# A minibinder against a Spirochaetota MutT protein

Target, DNA mismatch repair protein MutT: MFSGEILYFHTVVPFSEIPDEQIQYSVVAARHQQQWVCVRLKSLSTWCFPGGRREEGETIEENARRELFEETGALEYSLTPLGLYGVDHRQPTPPHQHIRYTWGGFYAAEIHKFGSIPEEFEIAERRLFPEFPLHAARFPQIMPGMMEYLNKQSFPF

Starting binder, 64 residues: SEEELLERIAELAEEVRRSPTEEKLEELAELIFEFRRLAGGIPRPEVEDAASEVKRERRKRRRR

Modelled complex:
């Protein structure tokens, strides 16, 4: 993942389109009682979906499940694979011009039961929003496209 | 400065990978917090990699 860049939503593709070893993170569009479950890092005032970097030895689904628990405390939930979401790494100033797209595992979750969020990790708060807070998004150039995609999907939210 | 924090994060993350201690983990976590506060949440590879390392090490230590 490239730091300092403005990151844009690209598209969603099937899991088969990208070699597994290139899929190094996941995001979970999580819902509870018809609201989006969003998280806030301790150092920030912005919101994002649960998710994070894949660890050695994990499948991308295992990554999604671990991050969902670690960041929201989810204990009972259903998880639906949506595909891979692509991030466009536009770089107004080089030097990293040879990697333009990265891909993450993209899941939807319906959470039925929460436990505590582990205090030793990075999340300050889980919060429920009737609509994703686009005006306070951690990734403001990704979320509009991602939400447009999610709103077109027919799944049991 | 943000650049100084990035260099310190990268150095300490390497030290944690070689020889983790609770003191290094806490220091690294504080540097990551400060960087994100100053940079407004814009992700940097060095910072996100280091954050993952802190999480992995804290997870290991919690089990014992």
């Amino acid at each position: 993942m490239f730091s300092g860049e403005i990151l844009y939503f690209h598209t969603v593709v099937p899991f088969s389109e990208i070699p597994d070893e290139q899929i190094q993170y996941s995001v979970v569009a999580a819902r509870h009682q018809q609201q989006w479950v969003c998280v806030r890092l301790k150092s920030l005032s912005t919101w994002c979906f649960p998710g994070g970097r894949r660890e050695e030895g994990e499948t991308i689904e295992e990554n999604a499940r671990r991050e969902l628990f670690e960041e929201t405390g989810a204990l009972e939930y259903s998880l639906t694979p949506l595909g891979l979401y692509g991030v466009d790494h536009r770089q107004p100033t080089p030097p990293h011009q040879h990697i333009r797209y990265t891909w993450g595992g993209f899941y939807a979750a319906e959470i039925h039961k929460f436990g505590s969020i582990p205090e030793e990790f990075e999340i300050a708060e889980r919060r429920l929003f009737p609509e994703f807070p686009l005006h306070a998004a951690r990734f403001p150039q990704i979320m509009p496209g991602m939400m447009e995609y999610l709103n077109k999907q027919s799944f049991p939210f | 400065s943000e650049e100084e924090l990035l260099e310190r994060i990268a150095e300490l993350a390497e030290e944690v990978r070689r020889s983790p201690t609770e003191e290094k983990l806490e220091e690294l976590a504080e540097l990551i917090f400060e960087f994100r506060r100053l940079a407004g949440g814009i992700p940097r590879p060095e910072v996100e990699d280091a954050a993952s390392e802190v999480k992995r090490e804290r997870r290991k230590r919690r089990r014992r």

The site is mostly loops. It includes the target's N-terminal segment, the stretch from L41 to L44, and a charged surface where E55, E67, E70 and E122 mix with R53, R66 and R138 around the aromatic F121. The three-helix binder meets it through helix 2, helix 3 and the loop between them. All structures and outcomes here come from computation, not from experiment.

## Helices 2 and 3 and their connecting loop

With E46K/K55E, predicted binding is far weaker, and no reliable pose emerges. Binder E46 had no steady contact, but K55 formed salt bridges with target E67 and E70 and lay against F121. A glutamate there would face two carboxylates, a plausible cause, although the replacements are not tested separately.

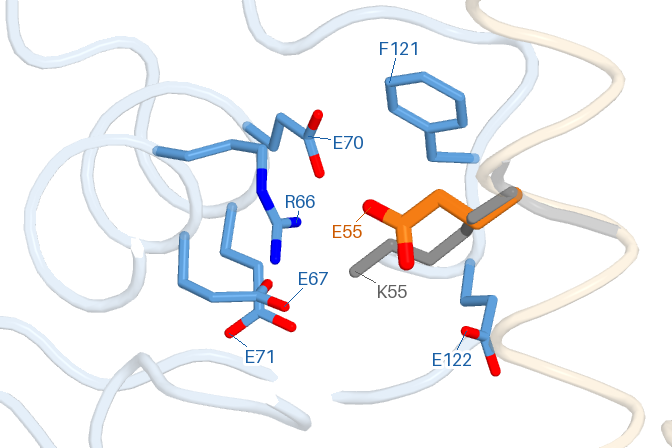
K55E overlaid on the earlier pose near target R66, E67, E70 and F121, with the old side chain gray, the new one orange and target residues blue. These views use one predicted model apiece and draw its polar contacts as dashes; only those that persist from model to model count as bonds in the text.

A29Q/R56K is predicted to be beneficial and becomes the running best. Binder Q29 grazes target E120, and K56 rests on target E55 as the arginine did, keeping a positive charge by that acid. Binder R58 loses a backbone hydrogen bond to target E120 and gains packing on F121. These modest shifts do not clearly explain the gain.

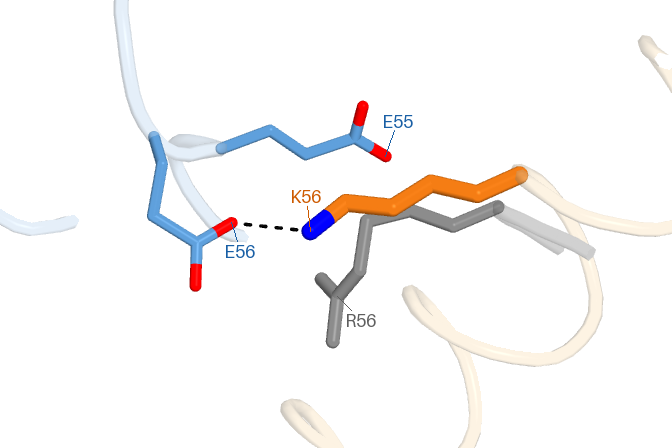
R56K beside target E55 and E56.

A39T/I42R sharply decreases predicted affinity, leaving no dependable pose. Binder A39 had no steady partner, and I42 only brushed target E5, so lost contacts explain little. Threonine's branched side chain may sit poorly at the end of helix 2.

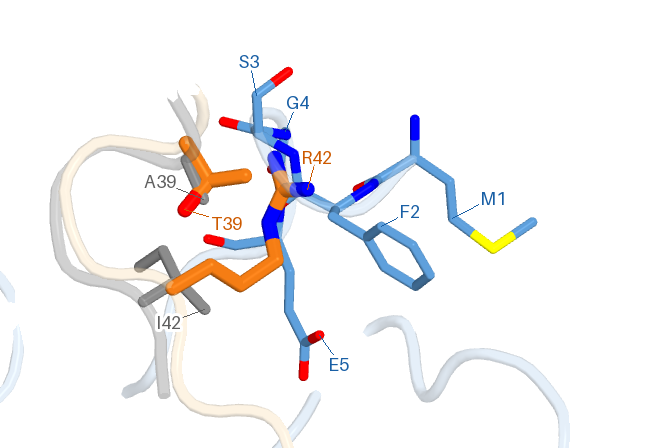
I42R and A39T overlaid on the earlier pose, beside target residues M1 to E5.

The modelled interaction gets much weaker with F33L/R59K. The binder adopts a different pose in which neither new residue holds a contact. Binder F33 had packed on target K42 and S43, while R59 bridged target E55 and E70 and touched F121. Leucine lacks the flat ring and lysine the broad guanidinium group; either loss could matter.

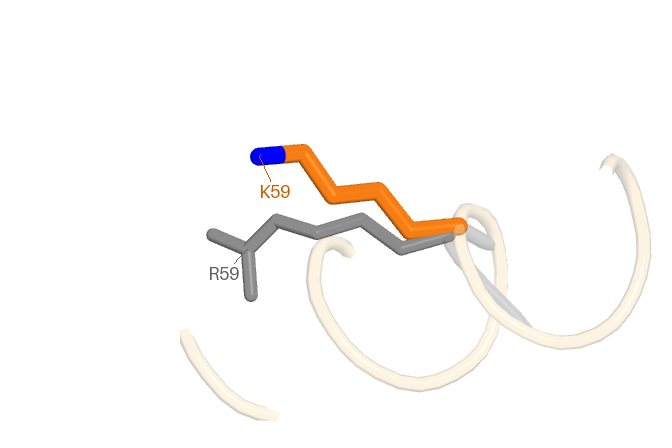
R59K with the old binder overlaid on the new pose, and no target residue close enough to draw.

E3Q/E46D is predicted to be neutral, so the running best stands. Binder position 3 loses a faint touch on target F2, and the shorter D46 drops the hydrogen bond that E46 made to target H96 in the running best. Binder K55 gains packing on target E122. Neither lost contact appears essential.

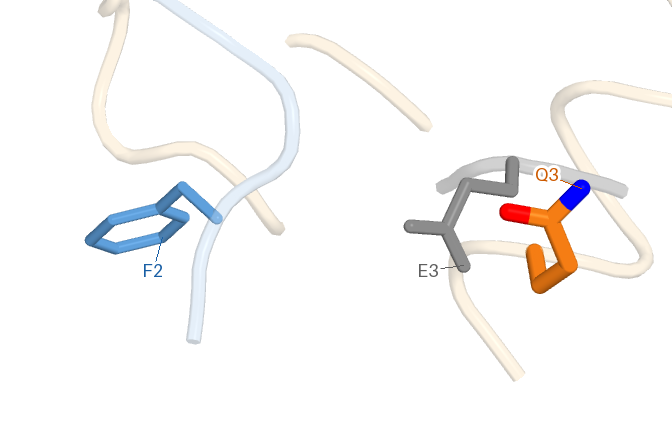
E3Q near target F2.

P43R/P45I is predicted to be strongly deleterious, and the binder finds no convincing placement. Binder P43 packed on target L7 and F139, and P45 on target H96. Arginine is a poor match for the hydrophobic pair, and removing both prolines may also loosen the turn into helix 3.

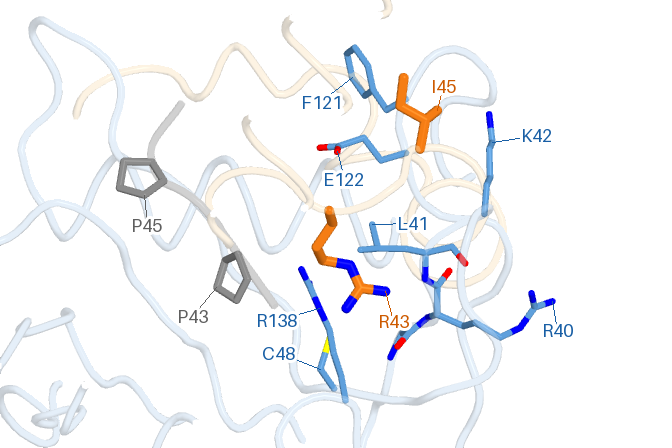
P43R and P45I overlaid on the earlier pose, with target residues including L41, K42, F121, E122 and R138.

Predicted binding is stronger with R37G/I42R, which is carried forward. Binder G37 skims target S43 as the arginine did, while R42 now packs on target F2, perhaps helped by its longer reach. Binder Q29 and I32 gain packing on target F121, and F33 trades packing on target S43 for a backbone hydrogen bond. Binder R36 and E48 stop packing on target L41 and R53, respectively. Since I42R also accompanied A39T, either that threonine was harmful or the arginine needs G37.

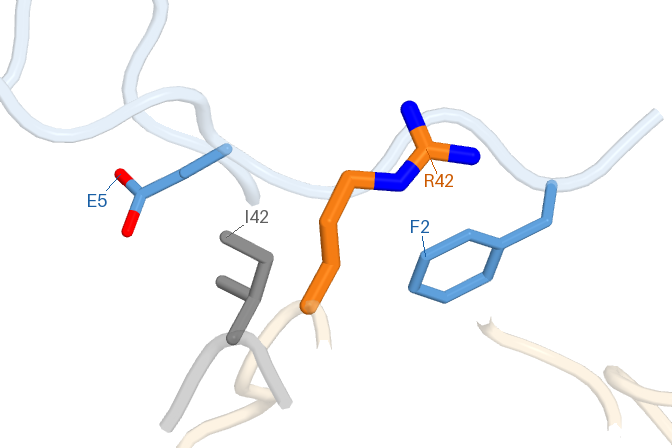
I42R beside target F2 and E5.

P45Q/K56H is predicted to diminish binding greatly, with no reliable pose. Binder P45 had rested on target H96 and K56 on target E55. A mostly neutral histidine gives up the positive charge beside that glutamate, though the glutamine may share the blame.

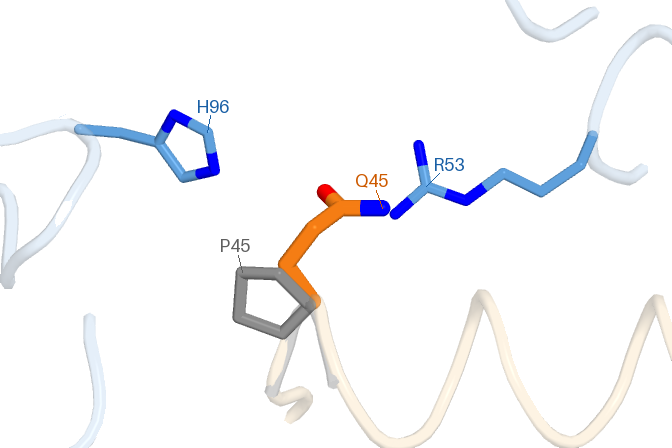
P45Q overlaid on the earlier pose near target R53 and H96.

For R42L/R59N, predicted affinity falls steeply and the placement becomes uncertain. Binder R42 had packed on target F2, and R59 paired with target E55 and E70. A short, neutral asparagine cannot reproduce those salt bridges.

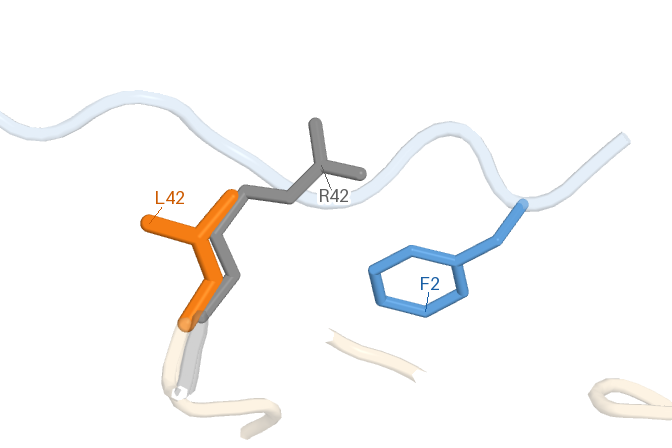
R42L overlaid on the earlier pose beside target F2.

## The target's N-terminus and the central charge pairs

L6W/R42L makes the modelled interaction weaker and is not kept. Binder W6 packs on target F2, which L6 only grazed, but L42 leaves that ring and just brushes target E5. Binder Q29, I32 and F33 all lose packing on target F121. New contacts from binder S52, K55 and R59 to target E55, E70 and F121, respectively, apparently do not compensate. R42L does less damage here than alongside R59N, which suggests that R59 matters.

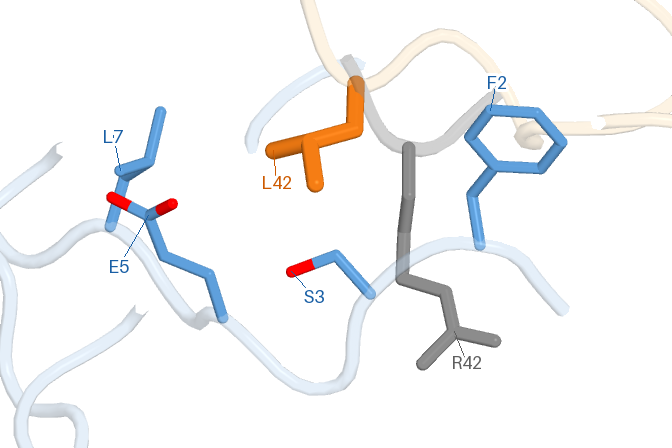
R42L with target F2, S3, E5 and L7.

Predicted binding is much weaker for E2F/R36N. Binder position 2 moves from target F2 to S3. Binder N36 makes only glancing contact with target L41, S43 and L44, and the salt bridge R36 made with target E122 is gone. Binder E48 also loses its salt bridge to target R138. Despite a few new contacts elsewhere, breaking this charge network is a likely cost.

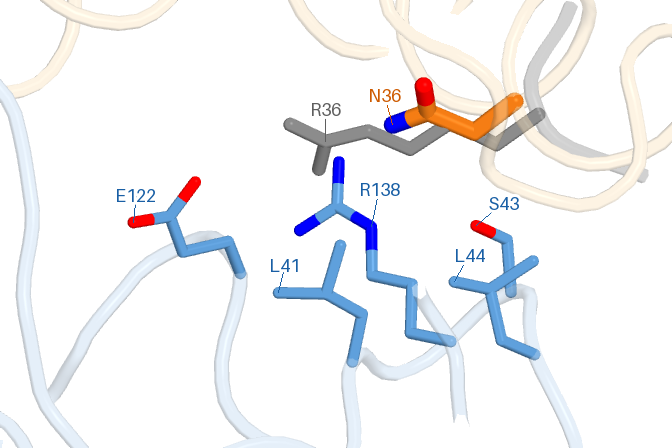
R36N among target L41, S43, L44, E122 and R138.

R36E/G41P is predicted to be highly deleterious, yielding no trustworthy pose. Binder R36 sat near the like-charged target R138, but reversing its charge turns the attraction to target E122 into likely repulsion. Binder G41 lightly touched target L44 and R138, and proline may forbid the backbone shape the loop needs.

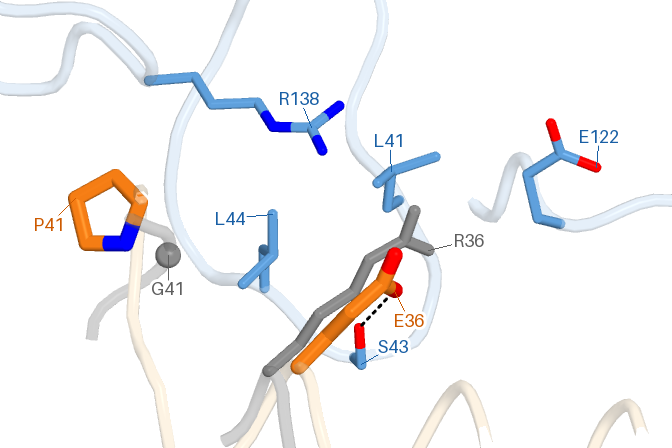
R36E and G41P near target L41, S43, L44, E122 and R138.

F35L/P45E is predicted to boost binding and becomes the running best. Binder L35 packs on target F2, which the phenylalanine hardly reached, and binder L38 and A39 join it there, as if the smaller side chain lets the ring settle in. Binder E45 hydrogen-bonds to target H96 where proline only packed, and binder R42 gains packing on target E5. Either replacement could be responsible, but proline is evidently not required at 45.

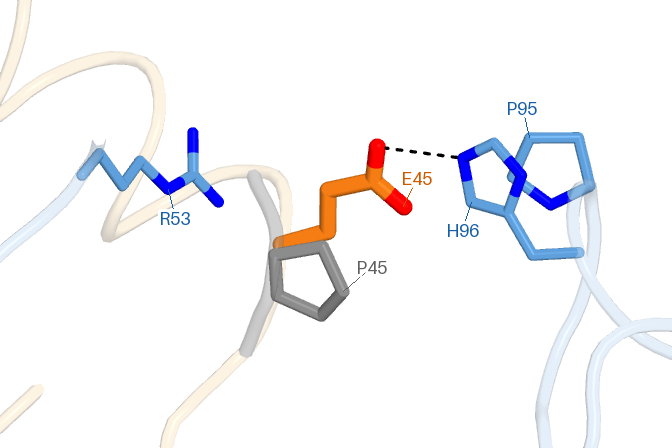
P45E with target R53, P95 and H96.

## Helix 1 and the far end of helix 3

With E2P/K55Y, predicted affinity decreases markedly and no pose is well defined. Binder E2 had packed on target F2, and K55 formed a salt bridge with target E67. Tyrosine removes that charge pairing and adds bulk, while proline may alter the start of helix 1.

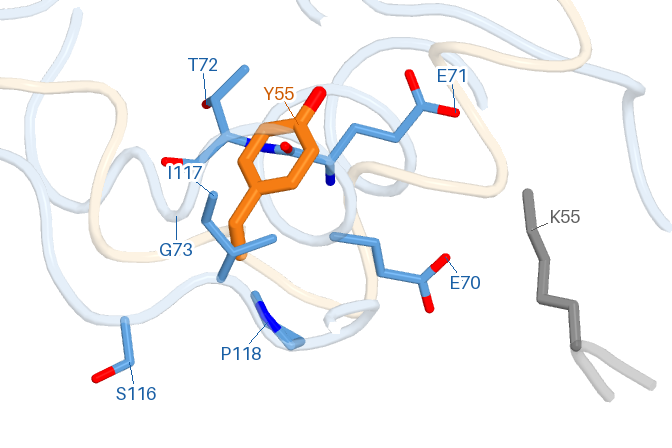
K55Y overlaid on the earlier pose near target E70, E71, I117 and P118.

The modelled interaction is far weaker for E2Q/V54R, again without a settled pose. Glutamine preserves the shape of binder E2, which lay on target F2, but not its charge. Binder V54 packed on target F121, and a long, charged arginine there seems the more disruptive replacement.

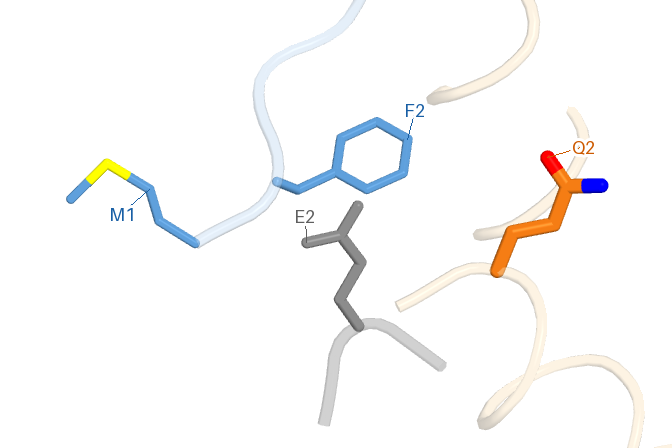
E2Q overlaid on the earlier pose beside target M1 and F2.

E2P/R62H leaves predicted binding much weaker. The pose shifts, and neither new residue keeps a steady contact. Binder R62 had packed on target P118 and hydrogen-bonded to its backbone, a reach histidine may lack. Binder positions 2, 6 and 38 all lose their packing on target F2, so both ends of the interface suffer.

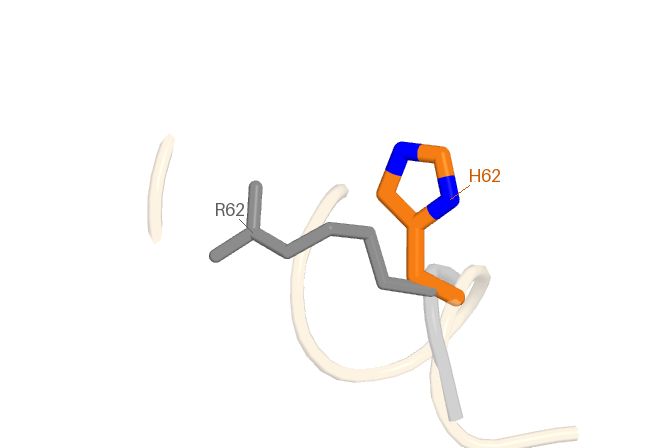
R62H with the old binder overlaid on the new pose, and no target residue within drawing range.

## What the target wants

The best design carries A29Q/F35L/R37G/I42R/P45E/R56K. Its predicted binding is far stronger than that of the starting binder, and its interface is modelled with confidence.

Final binder: SEEELLERIAELAEEVRRSPTEEKLEELQELIFELRGLAGGRPREEVEDAASEVKKERRKRRRR

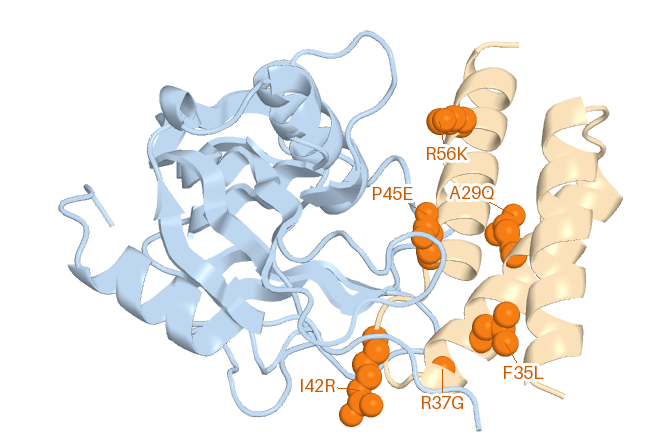
The final complex, with the target pale blue, the binder pale orange and side chains that differ from the start as orange spheres.

Because replacements came in pairs, single-position preferences are inferences. The predictions favor a largely aliphatic cradle for target F2, built from binder L6, L35, L38, A39 and V47, with E2 and R44 alongside. In the binder's loop they favor glycine at 41, arginine at 42 along target G4 to I6, and proline at 43 against target L7 and F139. Binder F33 covers target K42, while V54 and R58 pack on target F121.

They also favor matched polar partners. Binder R36 pairs with target E122, K55 with E67, and R59 with E55 and E70, while K56 rests on E55 and R62 reaches the backbone of P118. Acidic binder residues suit the other partners: E45 for target H96, E48 for R138 and D49 for R53.

Binder positions 3 and 46 appear tolerant of conservative change. The replacements to avoid are those that remove or reverse the positive charge at binder positions 36, 55, 56 and 59, shorten R42, R59 or R62, disturb G41 or P43, put a long charged side chain at 54, or replace E2.